Scientist: A tyrosine on one of the target's helices meets residues from all three CDRs of the nanobody that is our binder. The target is a DUF2835 domain-containing protein from Oceanospirillaceae, possibly just one domain of it.

Target sequence: MMQRIIVDLNISSDEYLRYYQGDARTVLAYSTDGRKVRFPAGVLQRVVTRDGVRGRFAILFNQQGKFEGIERVG

Starting nanobody: EVQLVESGGGLVQPGRSLTLSCAASGFTVIPLSMGWYRQAPGKQRELVAAIFPVVPMDADSVKGRFTISRDNAKNSIYLQMNSLRPEDTALYYCAAVPQDYGNKYWGQGTQVTVSS

A model of the two together, with the target as the first chain:
């Protein structure tokens, strides 16, 4: 069964490009229920827009804790 | 074997335009993203522009002058460089990020020289 962790992100386009340049960087965020979440910054490529990465997203992990995807949820 | 091959570099006068091309081959599926970097002598390599599944983005240093585009059918990206300045002189590299978020693949680069 896949795990979903909901995070709010507010990353500007310039800030995101700095992550992108930095290769293999991780993002630290807090879930909506207050848990600390670390995930590879590269996964944000699927949801980045001209305004950066802003909004509410589901981070999807498998039962082994491996990253599976990201979805915008709000 | 993955390969990225840049072309279109050359010597150009300030204020003129140039289009760079990068052809990608050897990927089993198209890359997740692709981008252009540049490196001038004695400087660190810097991102110039990248194209993501949703949107292209350019770096502040070239804001409004360079446009990245992608042709997925040809598995290629392009960099239209307008209003070129001597400080744009650099070796321009194509890079690609695979769908599994692995390390970037890099081309060998194409030289752009902006000089009178």
């Amino acid at each position: 069964m896949m795990q979903r962790i909901i995070v709010d992100l507010n990353i500007s386009s310039d800030e995101y490009l700095r992550y992108y340049q930095g290769d293999a960087r991780t993002v630290l965020a807090y879930s909506t229920d207050g848990r600390k979440v670390r995930f590879p910054a590269g996964v944000l490529q699927r949801v980045v827009t001209r305004d950066g990465v802003r909004g509410r997203f589901a981070i999807l992990f498998n039962q082994q804790g491996k990253f599976e995807g990201i979805e915008r949820v709000g | 074997e993955v390969q990225l091959v840049e072309s279109g570099g050359g010597l150009v006068q300030p204020g003129r335009s140039l289009t760079l091309s990068c052809a990608a081959s050897g990927f089993t599926v198209i890359p997740l993203s692709m981008g252009w970097y540049r490196q001038a002598p004695g400087k660190q390599r810097e991102l110039v522009a990248a194209i993501f599944p949703v949107v292209p983005m350019d770096a502040d240093s070239v804001k409004g002058r360079f446009t990245i585009s992608r042709d997925n059918a040809k598995n290629s990206i392009y960099l239209q460089m307008n209003s070129l300045r001597p400080e744009d002189t650099a070796l321009y590299y194509c890079a690609a990020v695979p769908q599994d978020y692995g390390n970037k693949y890099w081309g060998q680069g194409t030289q752009v020289t902006v000089s009178s």

Colleague: That is target Tyr20, numbering each chain sequentially rather than by an antibody scheme. The site also includes Leu17, Gln45 and Arg46. All structures and binding effects here are computed, not measured, and may be mistaken.

Scientist: In the binder's CDR2, Met57 rests against target Ser13 and Leu17. What does Met57Leu do?

Colleague: It is expected to help, and the mutant becomes the best design so far. Leucine touches the same residues, so perhaps it fills that space with a less flexible side chain.

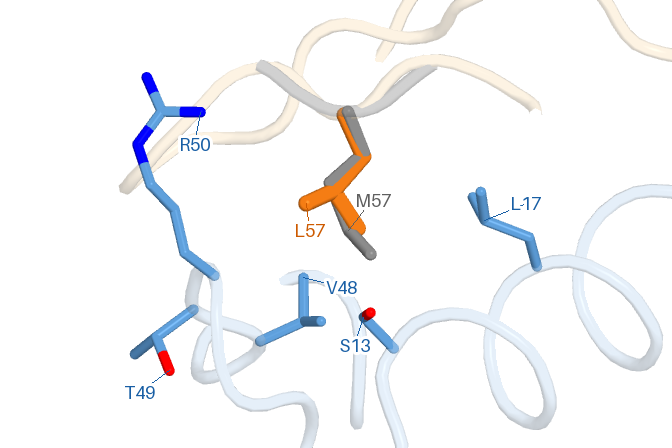
Met57Leu, with the old side chain gray, the new one orange and target residues, including Ser13 and Leu17, blue. The close-ups each come from a single predicted structure, whose polar contacts are dashed; only those that persist from model to model count as bonds in the text.

Scientist: Keeping that, what about Phe52Pro with Gln99Asp? Phe52 contacts target Tyr16, Leu17, Tyr20, Gln45 and Val48, and Gln99 hydrogen-bonds to target Arg46.

Colleague: That scores far below the best design so far, with no reliable placement on the target. Losing such a central ring is a plausible cause, but the mutations aren't separated.

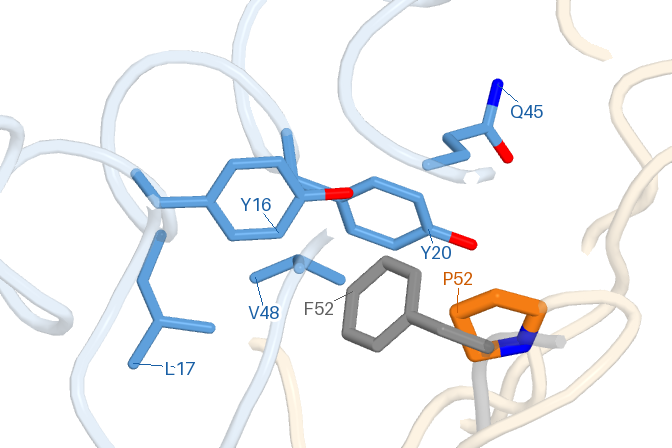
Phe52Pro among target Tyr16, Leu17, Tyr20, Gln45 and Val48.

Scientist: And Leu32Tyr with Tyr101Phe? Leu32, in CDR1, lies against target Gln45 and Arg46. Tyr101, in CDR3, touches target Gly42, Val43 and Phe67 and hydrogen-bonds to Arg46.

Colleague: The pair is expected to hurt badly, and the modelled complex is too uncertain to read. Extra bulk at 32, the missing hydroxyl at 101, or both could be responsible.

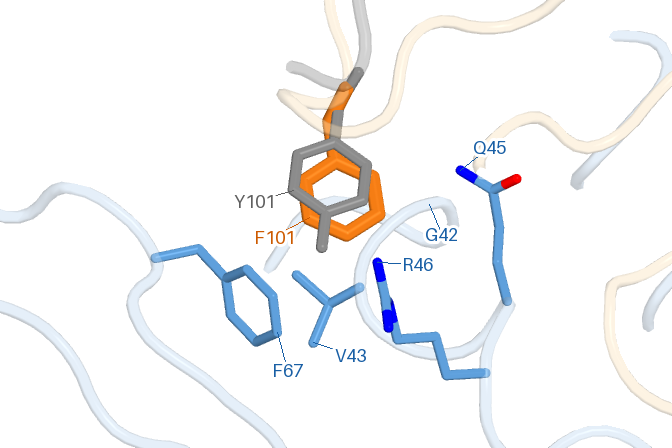
Tyr101Phe beside target Gly42, Val43, Arg46 and Phe67.

Scientist: Suppose Leu32Tyr comes with Val97Gln instead. Val97, in CDR3, sits against target Tyr20.

Colleague: This scores below the best design so far. Gln97 still meets Tyr20, but Tyr32 only grazes target Gln45, and binder Gln99 and Tyr101 lose their hydrogen bonds to target Arg46. New contacts, including a salt bridge from binder Lys104 to target Asp23, don't compensate. Tyrosine may fit poorly in leucine's place, though Gln97 could contribute.

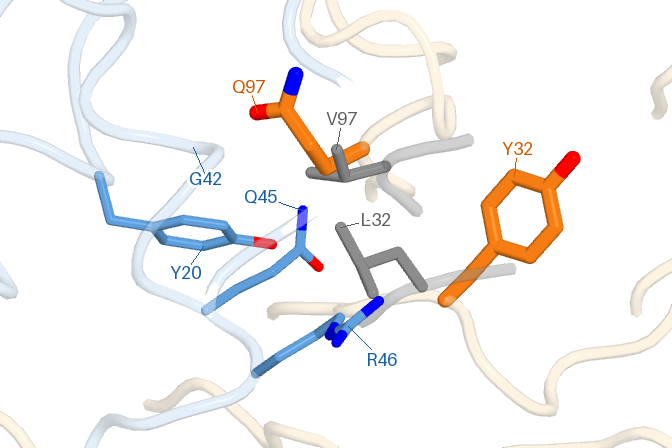
Leu32Tyr and Val97Gln with target Tyr20, Gly42, Gln45 and Arg46.

Scientist: What about Phe52Val alone, replacing the ring that reaches from target Leu17 and Tyr20 to Val48?

Colleague: It is expected to hurt a great deal, and no dependable binding arrangement emerges. Valine is hydrophobic too, so the position probably needs the ring's size and flat surface, which proline also lacks.

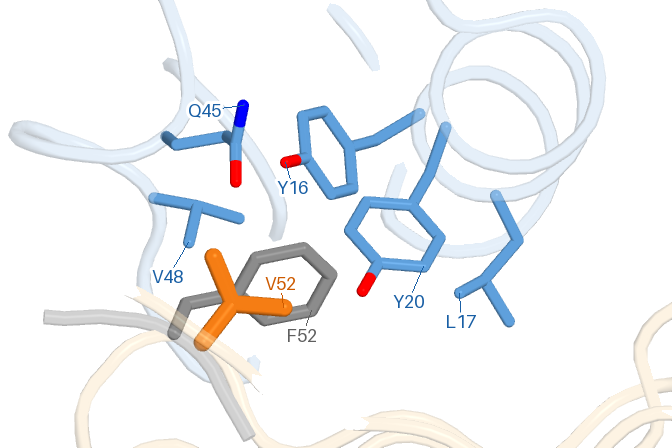
Phe52Val among target Tyr16, Leu17, Tyr20, Gln45 and Val48.

Scientist: How about Asp58Tyr with Tyr101Asp? Asp58, in CDR2, just brushes target Leu17, while Tyr101 covers target Gly42, Val43 and Phe67 and bonds to Arg46.

Colleague: This mutant scores above the best design so far and replaces it. Tyr58 still only brushes Leu17, and Asp101 hardly reaches target Arg25 and Pro40. Their surroundings change, though: binder Asp100 now rests on target Val43 and bonds to it backbone to backbone, and binder Gln99 trades its Arg46 bond for a backbone hydrogen bond with target Gln45. CDR3 may be seated better, but neither mutation can be credited alone.

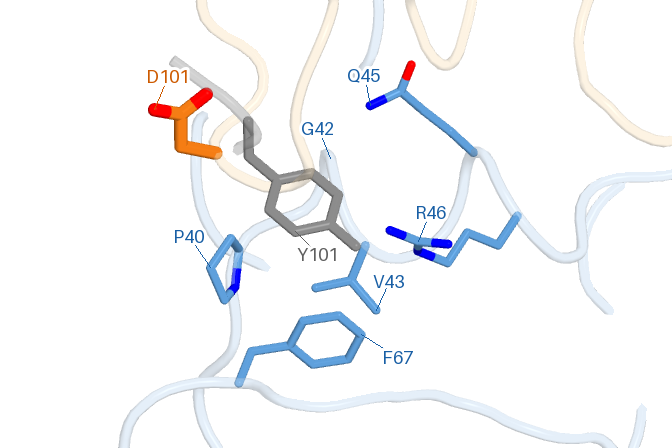
Tyr101Asp near target Pro40, Gly42, Val43, Arg46 and Phe67.

Scientist: So we carry Leu57, Tyr58 and Asp101. What does Leu32Asn do, where leucine leans on target Gln45 and Arg46?

Colleague: It scores far below the best design so far. Asn32 makes only glancing contact with Gln45, and the backbone hydrogen bonds linking binder Leu47 to target Gln21 and binder Gln99 to Gln45 disappear. Glutamine and arginine have nonpolar stems, which leucine probably covers better than a short amide or a bulky tyrosine.

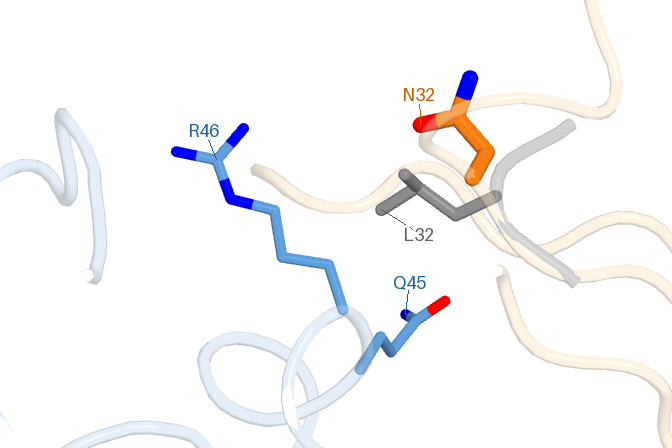
Leu32Asn next to target Gln45 and Arg46.

Scientist: And Leu57Gln, at the contact with target Ser13 and Leu17?

Colleague: That is expected to hurt severely, leaving no trustworthy model of the complex. Glutamine is roughly as large as methionine or leucine, so its polar amide is the likely trouble.

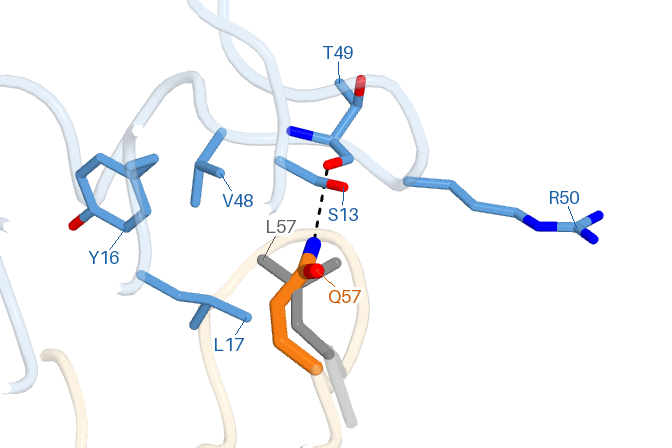
Leu57Gln near target Ser13, Tyr16, Leu17 and Val48.

Scientist: What if Leu57Tyr puts a ring against those same target residues?

Colleague: The mutant scores far below the leucine version, and its position on the target is unresolved. I would infer that the space is too tight for tyrosine.

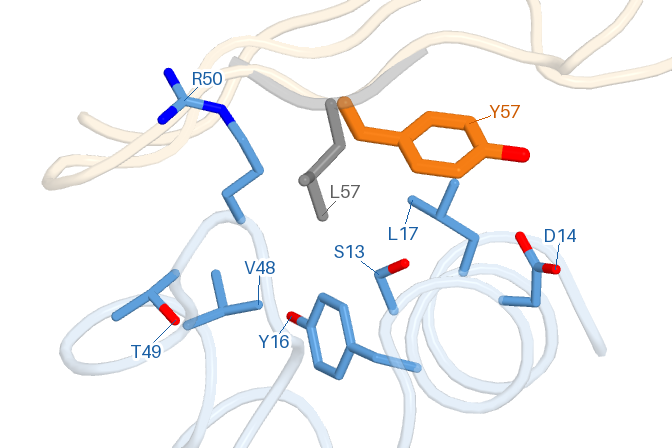
Leu57Tyr laid onto the earlier design's pose, near target Ser13, Asp14, Tyr16 and Leu17.

Scientist: Consider Ser33Ile with Asp101Tyr. Ser33, in CDR1, hydrogen-bonds to target Tyr20 and Gln45, and Asp101 skims target Arg25 and Pro40.

Colleague: Together they are expected to hurt greatly. Ile33 touches Tyr20 and Gln45 without those bonds, and Tyr101 lies on target Pro40, Gly42 and Val43. Binder Leu32, Ala50 and Phe52 lose contact with target Arg46, Tyr20 and Gln45, respectively. Isoleucine may wedge the surfaces apart, although restoring Tyr101 may also cost something.

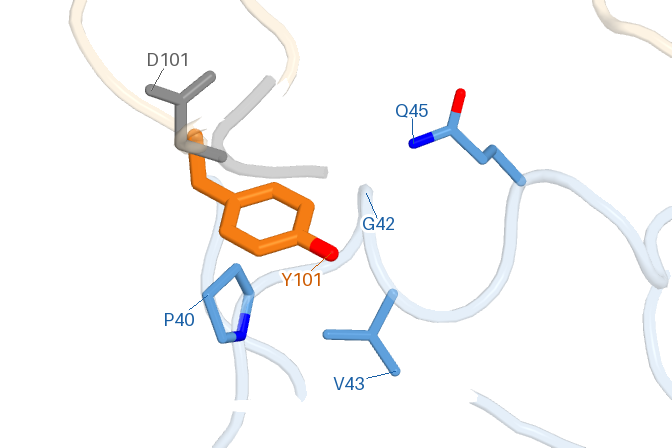
Asp101Tyr with target Pro40, Gly42, Val43 and Gln45.

Scientist: What of Tyr58Met with Asp100Ile? Tyr58 grazes target Leu17. Asp100 touches target Val43 and Phe67, bonds to the Val43 backbone and forms a salt bridge with Arg46.

Colleague: That scores about level with the best design so far, so neither is kept. Met58 stays at the margin, while Ile100 retains the backbone bond and touches target Phe67 and Glu68. Backbone bonding needs no particular side chain, and the new packing may offset the lost salt bridge.

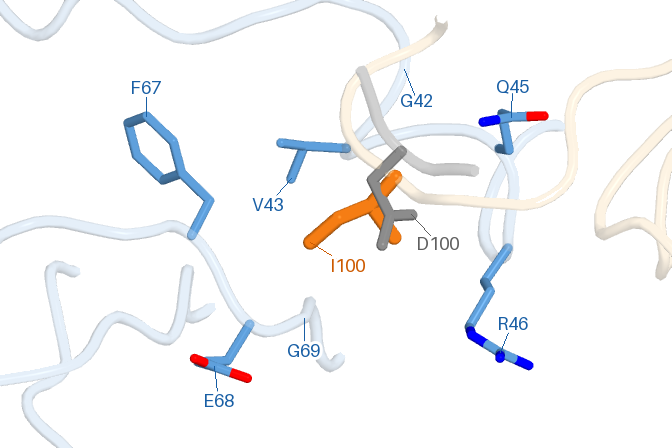
Asp100Ile beside target Val43, Arg46, Phe67 and Glu68.

Scientist: And Ser33Thr alone, where serine bonds to target Tyr20 and Gln45?

Colleague: It is expected to hurt. Threonine keeps the Gln45 bond and touches Tyr20 but no longer bonds to it, and binder Asp100 loses its packing against target Val43. The added methyl may misalign the hydroxyl, and crowding would fit the isoleucine mutant too.

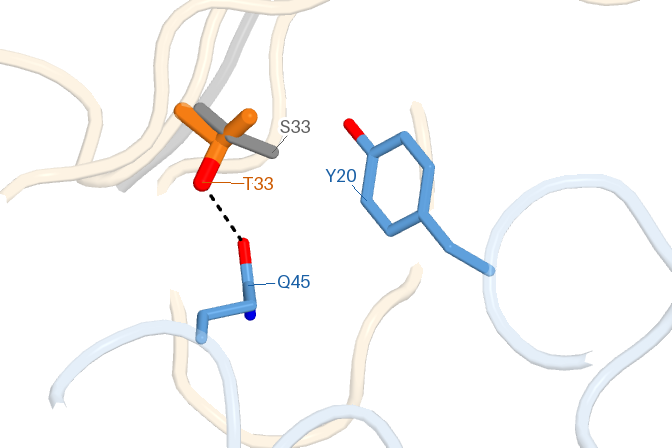
Ser33Thr with target Tyr20 and Gln45.

Scientist: How does Val55Ala with Leu57Phe fare? Val55, in CDR2, contacts target Thr49, and Leu57 contacts target Ser13 and Leu17.

Colleague: It scores far below the best design so far, with no credible docking. Phenylalanine may crowd position 57 as tyrosine seems to, but trimming Val55 could also matter.

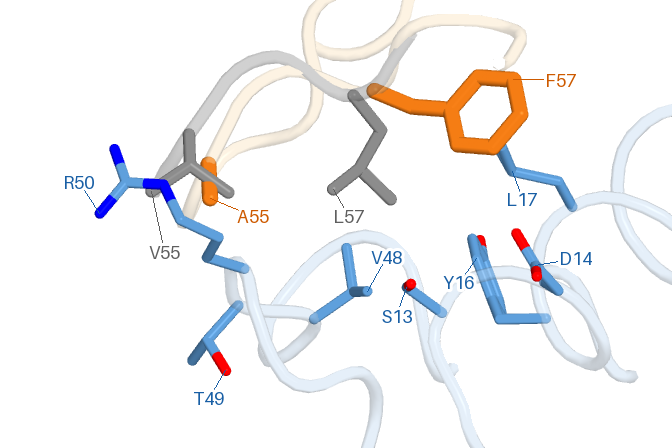
Val55Ala and Leu57Phe laid onto the earlier design's pose, near target Ser13, Leu17, Thr49 and Arg50.

Scientist: Take Val55Ser with Lys104Trp. Besides the contact with target Thr49, this alters a CDR3 lysine that hydrogen-bonds to the backbone of target Tyr20.

Colleague: The combination is expected to hurt heavily, and its contacts can't be assigned reliably. Serine offers less nonpolar surface, and tryptophan replaces a flexible hydrogen-bond donor with rigid bulk. Either might explain it.

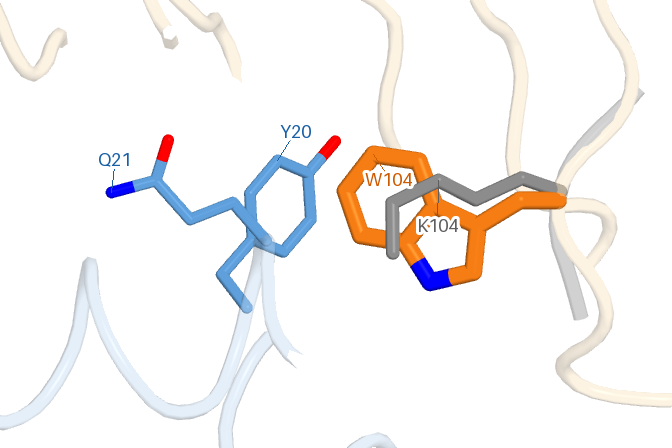
Lys104Trp laid onto the earlier design's pose, by target Tyr20 and Gln21.

Scientist: What about Val54Ala? That CDR2 valine lightly touches target Arg46, Val48 and Thr49.

Colleague: Little change is expected, and valine stays. Ala54 just reaches Val48, and binder Val55 picks up contact with target Arg50. Position 54 probably contributes little.

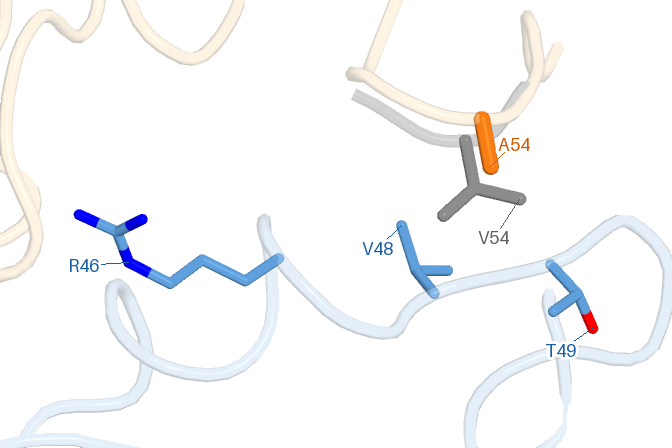
Val54Ala near target Arg46, Val48 and Thr49.

Scientist: And Val29Phe with Val97Thr? Val29, in CDR1, has no consistent target contact, while Val97 rests on target Tyr20 and Gln45.

Colleague: The mutant scores about the same as the best design so far and isn't adopted. Phe29 finds no steady partner. Thr97, shaped much like valine, preserves the packing and adds a hydrogen bond to Tyr20, which may merely repay the cost of taking its hydroxyl out of water.

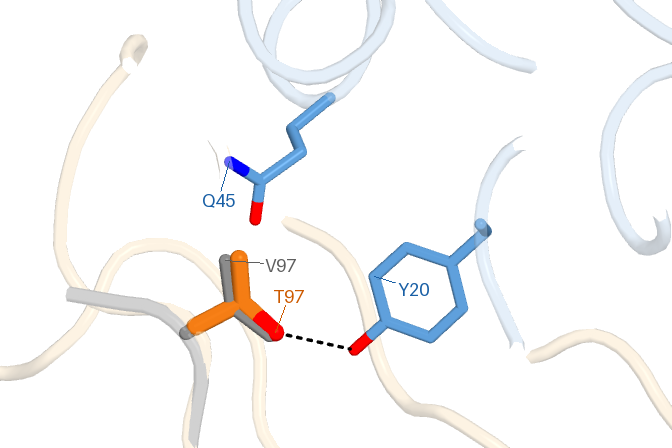
Val97Thr beside target Tyr20 and Gln45.

Scientist: Suppose Val55Ser joins Leu57Tyr, changing the residues against target Thr49, Ser13 and Leu17.

Colleague: That scores far below the best design so far, without a convincing bound structure. Leu57Tyr does likewise alone, so this says little about serine at 55.

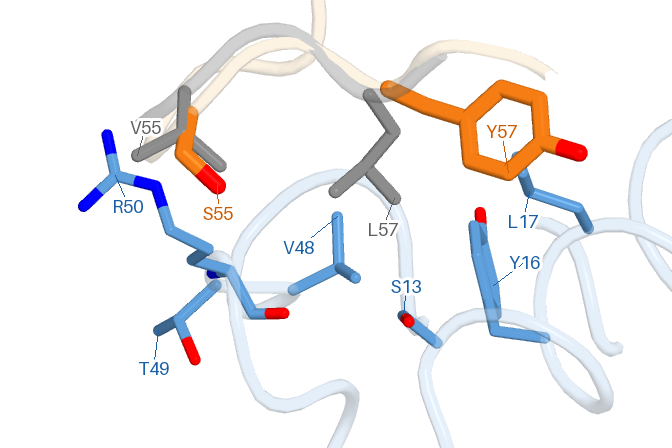
Val55Ser and Leu57Tyr laid onto the earlier design's pose, near target Ser13, Leu17, Thr49 and Arg50.

Scientist: What does Gln99His do? Gln99 has a backbone hydrogen bond with target Gln45.

Colleague: It is expected to make little difference, so glutamine remains. Histidine keeps that bond, presumably because it doesn't depend on the side chain at 99.

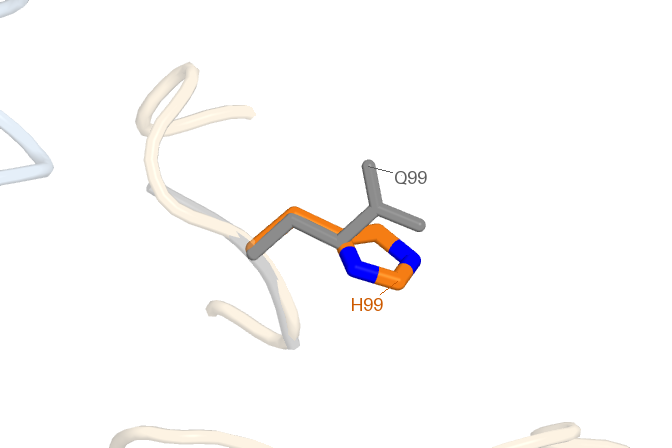
Gln99His, with no target residue close enough to be drawn.

Scientist: Which design is best overall?

Colleague: The one carrying Met57Leu, Asp58Tyr and Tyr101Asp. It scores far above the start, and its interface is predicted with moderate confidence.

Its sequence: EVQLVESGGGLVQPGRSLTLSCAASGFTVIPLSMGWYRQAPGKQRELVAAIFPVVPLYADSVKGRFTISRDNAKNSIYLQMNSLRPEDTALYYCAAVPQDDGNKYWGQGTQVTVSS

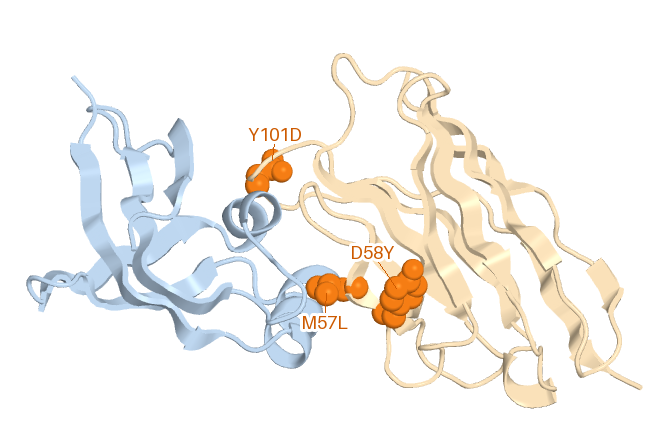
The whole final complex, with the target pale blue, the binder pale orange and side chains that differ from the start as orange spheres.

Scientist: So what does this target want from a binder?

Colleague: The predictions favor a closely fitted nonpolar surface: the binder's Phe52 ring across target Tyr16, Leu17, Tyr20, Gln45 and Val48, Leu57 against target Ser13 and Leu17, and Leu32 along target Gln45 and Arg46. They also favor a small serine at 33, bonding to target Tyr20 and Gln45, and a CDR3 that makes backbone bonds with target Val43 and Gln45, as it does with Tyr58 and Asp101 present.

Binder positions 29, 54, 58, 97, 99 and 100 appear to allow some variation. Val55 and Lys104 are prudent to keep, though neither is changed alone. The predictions disfavor shrinking 52, putting an amide at 32 or 57, placing a ring at 57 and probably at 32, and adding a branch at 33.